A phenylalanine on a helix of Cas2, a CRISPR-associated endoribonuclease from Myxococcota, lay at the center of the site studied here, in a largely helical surface rich in lysine and arginine. The binder was an antibody Fv. All structures and binding effects described below were computed, and none was measured.

Target sequence: MPEPRHWHLVVYDVSEPKALRKVHKVLSAWGKPVQYSVFRVRGTARELARLRFELTGLIAPTDRLMVIRLCPDCATRVTVQGNDLTPLDLEPPPFRIV

Starting antibody: VH: EVQLQQSGPELVQPGASVKISCKTSGYTSKPYRMHWVKQSHGKSLEWIGGILPEDGYTSYKQSFKDKATLTVDKSSSTAYMELNSLTSEDSAVYYCATNAFAYWGQGTLVTVSA VL: DILLTQSPAILSVSPGERVSFSCRASQSVGEFLHWFQQRINGSPRLLIEYATILASGIPSRFSGSGSGTDFTLTINSVESEDIADYYCQQWGSDTSTFGSGTKLEIK

Modelled complex:
């Protein structure tokens, strides 16, 4: 079975406009925006380490990057409001015997 | 699984240029930079620079900015590094690497003959 | 530029022994330090990401520790296939450097 997967919030503050666009482009391949400078990303610890590496190479020393891993209980308790926002659902099992 | 296949060994004259290739095969769904690394005989590894294949954005170690040029051809999934104005100090094995250095090519030996 | 100093240059141990590799950074790199193995005539192989995270497919006898300026790679019980050079690498804000390497020999 694969490594455990968790929801993460990726929060960033990037000053340089070219760098900001690249960070957003990379994060768009990994997850979905929640709001300006905040993405939701589902992945394993290794996948998030690789994402952090890619983002770190795009930002300056004065920029900020925060990655918050949510435990499953915490993820299910996140409430959302807004047209395009959905709850942070845990992945269903790949198949089910009924 | 990602595999990186580099072009074969090069024997070149001082003052010439060389262009080495790194072809990616296998599945990748995420945008990862392609990095290039130099290793002179009996010495440590030196990062040269990296390129994001999606839009060609490049970054270089300062000491390589006038030596190396990184490019990509997305249609063939091939990255290139061109080294110009070769001297004996450029004789080395050159590697490509991607996915935050999780995957490496087999290396390309460049020998600059006196 | 951030200098990575690896010591000692050569480690010589017997099979089954625990061995530790040291990497010291000239200034803090936080947890942004990776470890690589390179066997003779081979390409570098990623062992440890971000000081402590074991890379995919790497045996559990390998582990990493440290943060800031002092980092350690440990092989809990050395095997003959572990004969190689070992490098640390930092990825700071906009630069990357590798250490000078430590050669592991088996007695």
């Amino acid at each position: 079975m694969p490594e455990p997967r968790h929801w993460h919030l990726v929060v960033y503050d990037v000053s340089e406009p070219k760098a900001l666009r690249k960070v957003h482009k990379v994060l768009s391949a990994w997850g979905k925006p929640v709001q300006y400078s905040v993405f939701r990303v589902r992945g394993t610890a290794r996948e998030l380490a690789r994402l952090r590496f890619e983002l770190t190479g795009l930002i300056a020393p004065t920029d900020r990057l925060m990655v918050i891993r949510l435990c499953p209980d915490c993820a299910t308790r996140v409430t959302v409001q807004g047209n395009d926002l959905t709850p942070l659902d845990l992945e269903p099992p790949p198949f089910r015997i009924v | 699984e990602v595999q990186l296949q580099q072009s074969g060994p090069e024997l070149v004259q001082p003052g010439a240029s060389v262009k080495i290739s790194c072809k990616t095969s296998g599945y990748t769904s995420k945008p990862y930079r392609m990095h290039w690394v130099k290793q002179s005989h009996g010495k440590s590894l030196e990062w040269i620079g990296g390129i994001l294949p999606e839009d060609g954005y490049t970054s270089y170690k300062q000491s390589f900015k006038d030596k190396a040029t990184l490019t990509v051809d997305k249609s063939s999934s091939t990255a290139y590094m061109e080294l110009n104005s070769l001297t004996s100090e450029d004789s080395a094995v050159y590697y490509c690497a991607t996915n935050a250095f999780a995957y490496w090519g087999q290396g390309t030996l460049v020998t600059v003959s006196a | 530029d951030i200098l990575l100093t690896q010591s000692p240059a050569i480690l010589s141990v017997s099979p089954g022994e625990r061995v530790s590799f040291s990497c010291r950074a000239s200034q803090s790199v936080g947890e942004f330090l990776h470890w690589f193995q390179q066997r003779i005539n081979g390409s570098p192989r990623l062992l440890i990401e971000y000081a402590t995270i074991l890379a995919s497919g790497i045996p559990s006898r390998f582990s990493g520790s440290g943060s800031g300026t002092d980092f350690t790679l440990t092989i809990n019980s050395v095997e003959s296939e572990d004969i190689a050079d070992y490098y640390c690498q930092q990825w700071g804000s906009d630069t990357s450097t590798f250490g000078s390497g430590t050669k592991l020999e088996i007695k």

Antibody residues carry the prefix H: or L: for the heavy or light chain and are numbered sequentially along each; residues without a prefix belong to the target. In the starting model that phenylalanine, F53, was surrounded by H:A100, H:F101, L:H34, L:Y50 and L:W91. Each variant was compared with the parent, meaning the best design up to that point.

The first variant carried H:A102G in CDR-H3, where the alanine only grazed R50. The substitution was predicted to diminish binding, and the complex could not be modelled with confidence. So faint a contact hardly explained this, although glycine may have loosened the loop next to the residues that met F53.

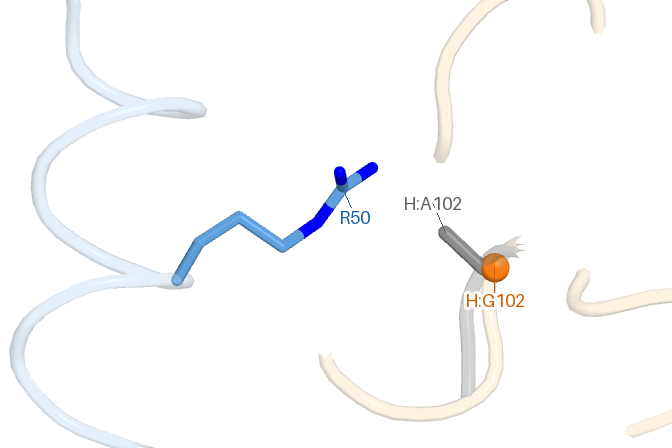
H:A102G and target R50, overlaid on the parent's pose; in close-ups the old side chain is gray, the new one orange and target residues blue. Dashes in these pictures mark polar contacts in a single prediction; the discussion ignores those that don't recur across predictions.

H:A102P replaced the same peripheral alanine with proline. It came out behind in the prediction, with no reliable placement on the target. Since glycine and proline both change a backbone's preferred angles, this position may have mattered mainly for loop shape.

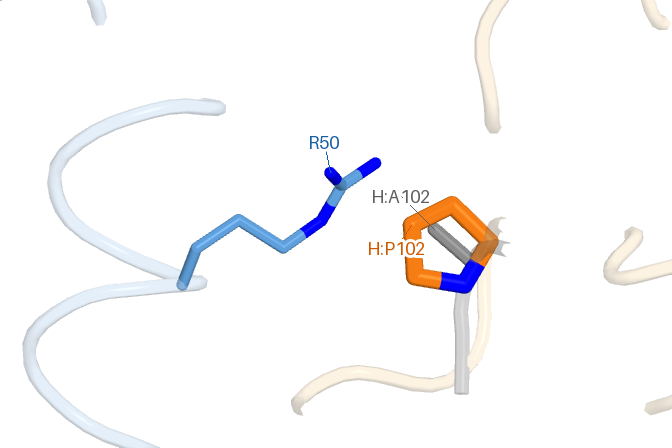
H:A102P and target R50, overlaid on the parent's pose.

In CDR-H1, H:P31F put an aromatic ring in place of a proline that rested against V26 and A29. Predicted affinity fell, and the binding mode became uncertain. Phenylalanine may have been too large for this spot on the helix, or the loop may have needed proline's rigidity.

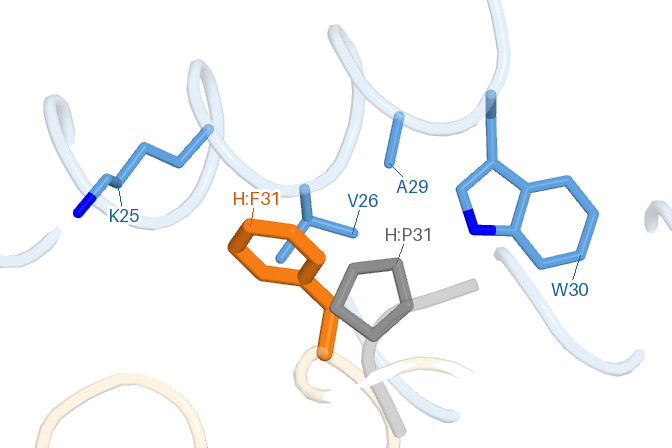
H:P31F with target K25, V26, A29 and W30.

H:K30T altered the neighboring lysine, which lay along W30 and hydrogen-bonded to the backbone of A29. This was computed to be unfavorable, and no dependable structure emerged. A short, branched threonine probably could not match lysine's reach across the indole ring.

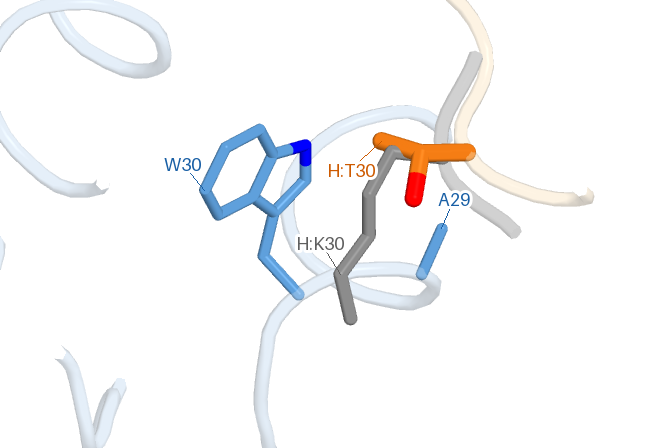
H:K30T with target A29 and W30.

H:E54W, in CDR-H2, exchanged a glutamate that leaned on K25 for tryptophan. The substitution was expected to reduce affinity greatly, and the model settled on no clear arrangement. It removed a negative charge near K22 and K25 while adding much bulk, and either could have been responsible.

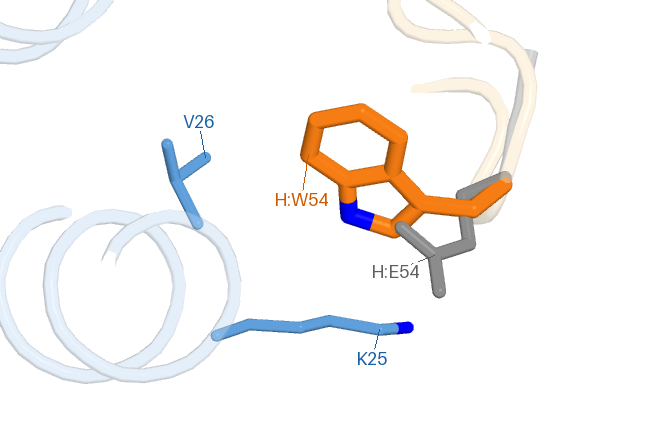
H:E54W with target K25 and V26, overlaid on the parent's pose.

L:S93G removed the side chain of a CDR-L3 serine that touched P61, in a target loop. The variant came out far behind in the prediction, with its position on the target unresolved. One small contact seemed insufficient to account for that; added flexibility near L:W91 was a possible cause.

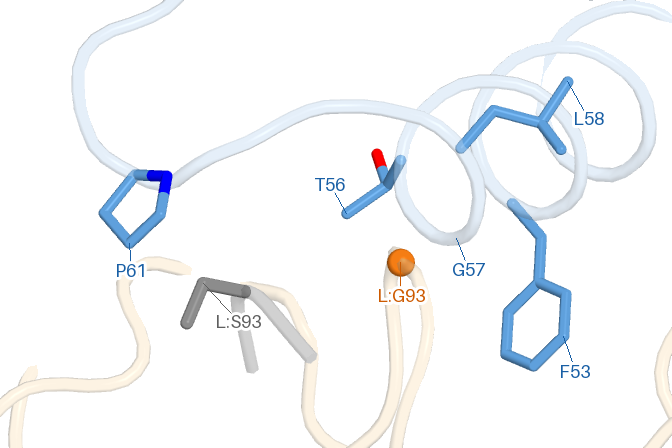
L:S93G with target F53, T56, G57, L58 and P61, overlaid on the parent's pose.

The framework residue L:E49 lay against R50 and formed a salt bridge with it, and L:E49Q turned its carboxylate into an amide. Predicted affinity fell sharply, and no trustworthy complex was obtained. Because glutamine is almost the same size as glutamate, the result pointed to the charge as the important feature opposite R50.

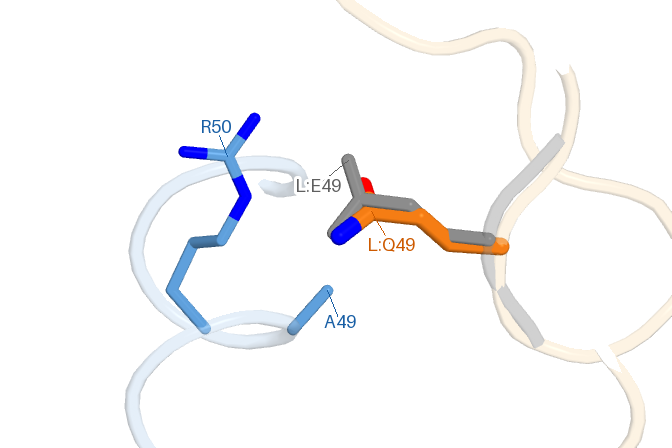
L:E49Q with target A49 and R50, overlaid on the parent's pose.

H:Y32R changed a CDR-H1 tyrosine nestled among W30, R50 and E54. It was computed to be strongly unfavorable, and its contacts could not be assigned reliably. Arginine might have paired with E54, but it gave up the aromatic ring and would have brought positive charge close to R50.

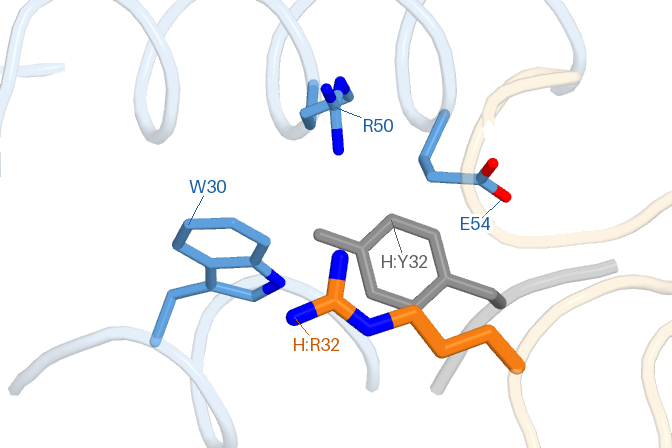
H:Y32R with target W30, R50 and E54, overlaid on the parent's pose.

L:S93P returned to the serine beside P61. Proline was predicted to diminish binding severely and left the docking in doubt. A rigid replacement thus fared like a flexible one, suggesting that CDR-L3 relied on serine's hydroxyl or on a backbone shape that neither preserved.

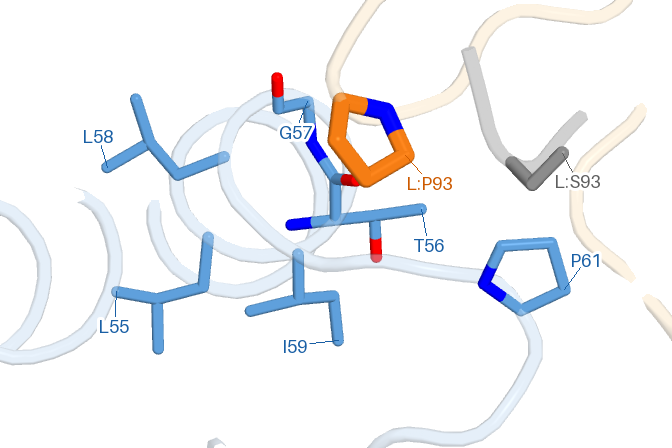
L:S93P with target L55, T56, G57, L58, I59 and P61, overlaid on the parent's pose.

L:S56D introduced an acid at a CDR-L2 serine that contacted R46. Predicted affinity stayed about level, and the parent was retained. The aspartate formed a salt bridge with R46 but also approached the like-charged E3, while L:Y50 lost its packing against F53. These effects may have cancelled.

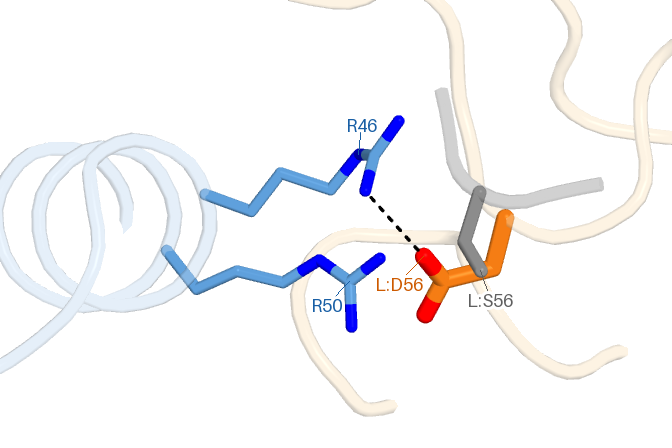
L:S56D with target R46 and R50.

L:S56E offered R46 a longer acid in place of the same serine. It was computed to be essentially neutral and was not adopted. The glutamate only brushed R46, and the packing of L:Y50 on F53 again disappeared. A complementary charge evidently did not guarantee a useful ion pair.

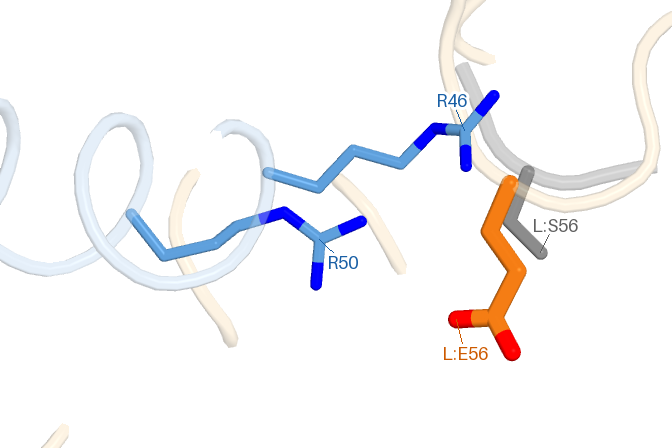
L:S56E with target R46 and R50.

H:L52F enlarged a CDR-H2 leucine that had no persistent contact with the target. The substitution was expected to enhance affinity greatly, and the variant became the parent. The ring reached K22, V26 and L58, apparently filling a hydrophobic gap that leucine had left open.

The surrounding contacts shifted as well. H:E54 traded its packing against K25 for a salt bridge with K22, H:D55 gained a salt bridge with K25, and H:Y57 reached K18, while L:S56 eased away from R46. A better-seated CDR-H2 may therefore have contributed along with the ring itself.

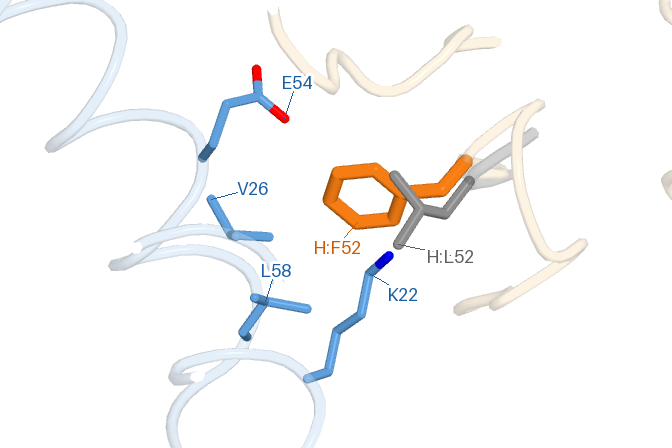
H:L52F with target K22, V26, E54 and L58.

On this parent, H:R33W replaced a CDR-H1 arginine that lay against E54 and G57 and engaged E54 through both a salt bridge and hydrogen bonds involving the backbones. Predicted affinity fell steeply. Tryptophan kept the hydrogen bond from its own backbone and touched E54 and L58, but could not supply the salt bridge. H:F52 also lost K22 and L58, and H:E54 lost K22, so the bulky indole seemed to disturb CDR-H2 as well.

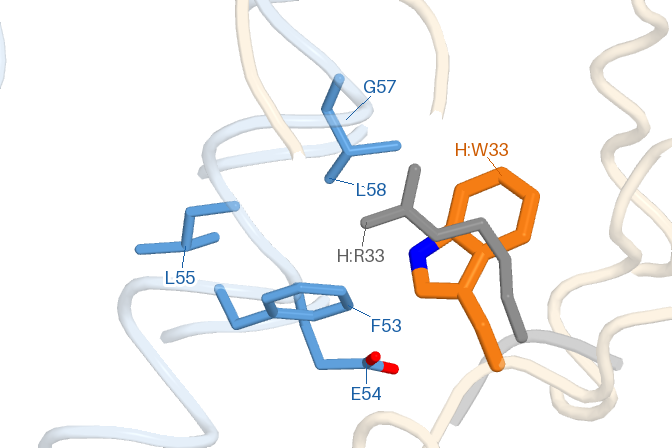
H:R33W with target F53, E54, L55, G57 and L58.

H:R33L put a smaller, aliphatic side chain where that arginine met E54 and G57. It came out far behind in the prediction, without a credible bound structure. With hydrophobic residues of both sizes faring poorly, the likeliest common cause was loss of arginine's charge and hydrogen-bond donors.

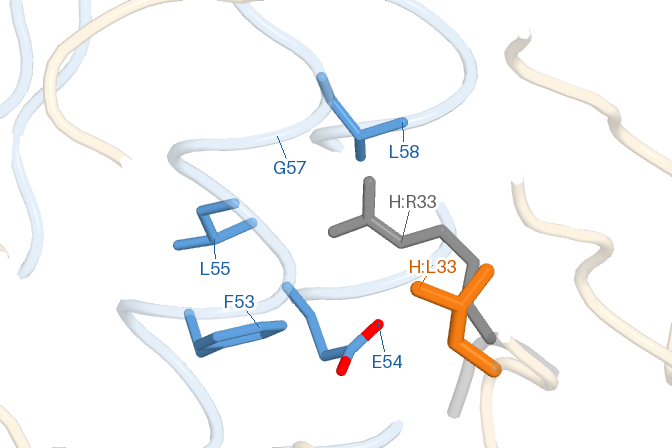
H:R33L with target F53, E54, L55, G57 and L58.

L:S56R placed a positive charge at the CDR-L2 serine, which by now scarcely reached R46. Predicted binding was little changed, and the serine was kept. The arginine likewise made only glancing contact with R46. Tolerance of either charge suggested a position at the solvent-exposed rim of the interface.

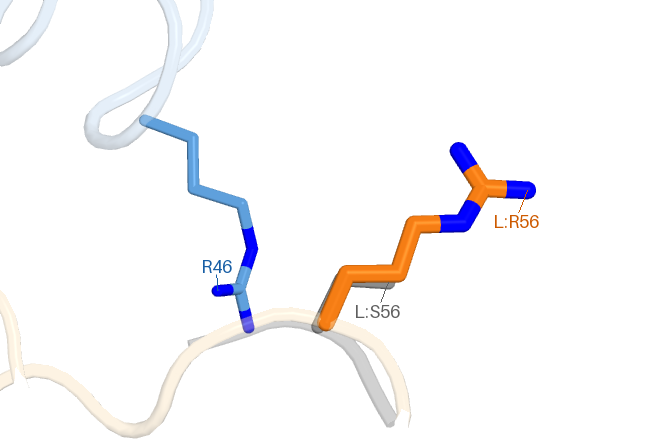
L:S56R with target R46.

H:F52R exchanged the ring lying against K22, V26 and L58 for arginine. This was computed to be highly unfavorable, and the model could not place the antibody securely. A positive charge was presumably ill suited to a patch made of valine, leucine and a like-charged lysine.

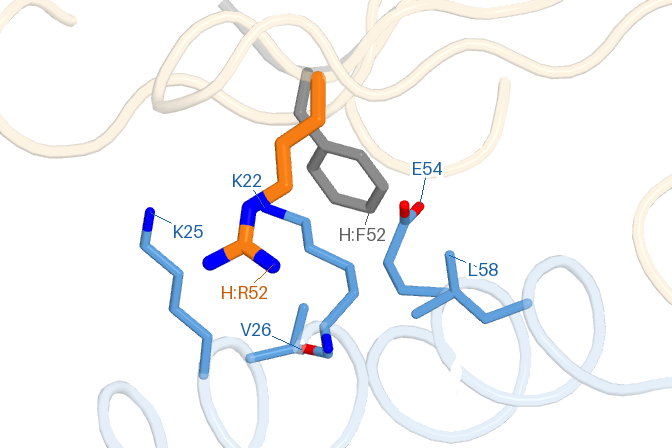
H:F52R with target K22, K25, V26, E54 and L58, overlaid on the parent's pose.

H:Y32F removed just the hydroxyl from the tyrosine among W30, R50 and E54. It was predicted to boost binding and was carried into the parent. Phenylalanine touched the same residues, so the contacts did not explain the gain; perhaps the hydroxyl had been partly buried without a good partner. Together with H:Y32R, this suggested that the ring was what the position needed.

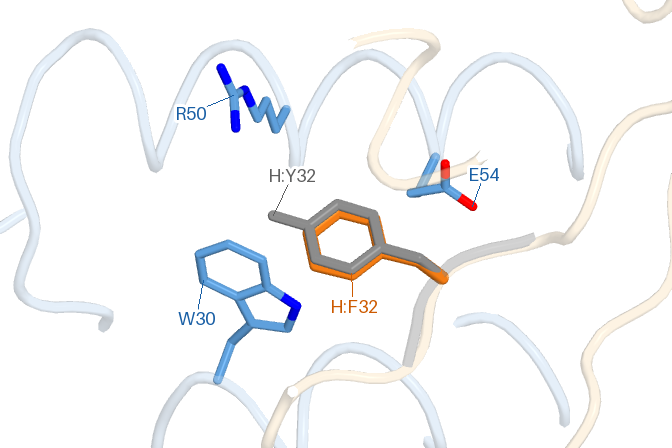
H:Y32F with target W30, R50 and E54.

L:E31D shortened a CDR-L1 glutamate that formed a salt bridge with R52. The variant came out about even in the prediction, and the parent stood. Aspartate kept the salt bridge, so either length of acid appeared to serve. Elsewhere, H:R33 lost its hydrogen bond to the G57 backbone and H:A100 its packing against R50, with little net effect.

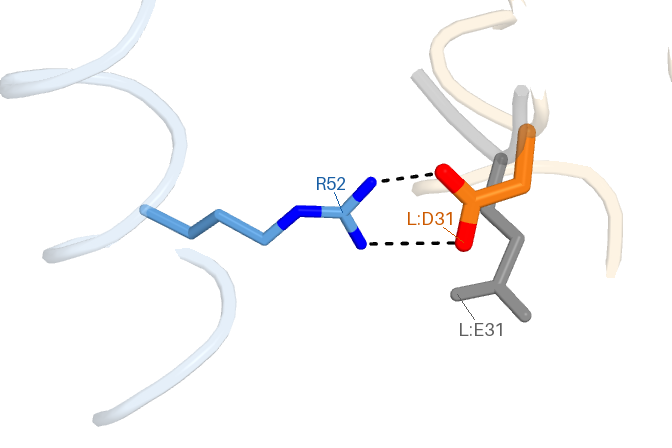
L:E31D with target R52.

The best design overall combined H:L52F and H:Y32F. Its interface was modelled with confidence, and it came out far ahead of the starting antibody in the prediction.

Final antibody: VH: EVQLQQSGPELVQPGASVKISCKTSGYTSKPFRMHWVKQSHGKSLEWIGGIFPEDGYTSYKQSFKDKATLTVDKSSSTAYMELNSLTSEDSAVYYCATNAFAYWGQGTLVTVSA VL: DILLTQSPAILSVSPGERVSFSCRASQSVGEFLHWFQQRINGSPRLLIEYATILASGIPSRFSGSGSGTDFTLTINSVESEDIADYYCQQWGSDTSTFGSGTKLEIK

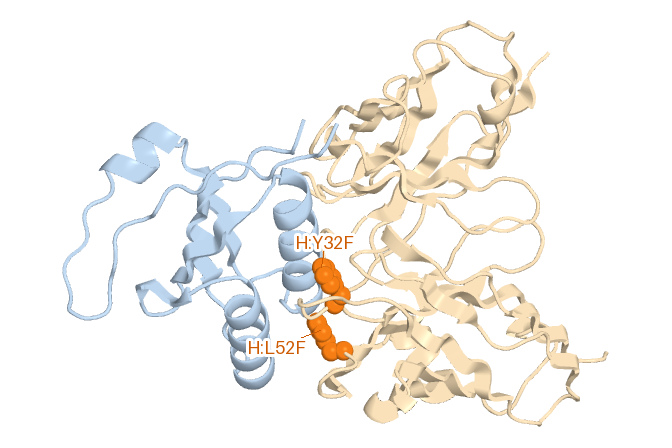
The whole final complex, with the target pale blue, the antibody pale orange and the side chains that differ from the start as orange spheres.

For this target, the predictions favored nonpolar rings at two heavy-chain positions: H:F52 against K22, V26 and L58, and H:F32 among W30, R50 and E54. Around these they favored matched charges, above all H:R33 opposite E54 and L:E49 opposite R50. The acids H:E54 and H:D55 served the lysines K22 and K25, and either acid at L:31 suited R52. The largely aromatic enclosure of F53 remained in the final model, though its residues were never varied.

The predictions also favored keeping H:K30, H:P31, H:A102 and L:S93, whereas L:S56 tolerated either charge without benefit. The changes to avoid were arginine at either ring position, hydrophobic replacements for H:R33, loss of the charge at L:E49, bulky aromatics at H:P31 or H:E54, and glycine or proline at H:A102 or L:S93.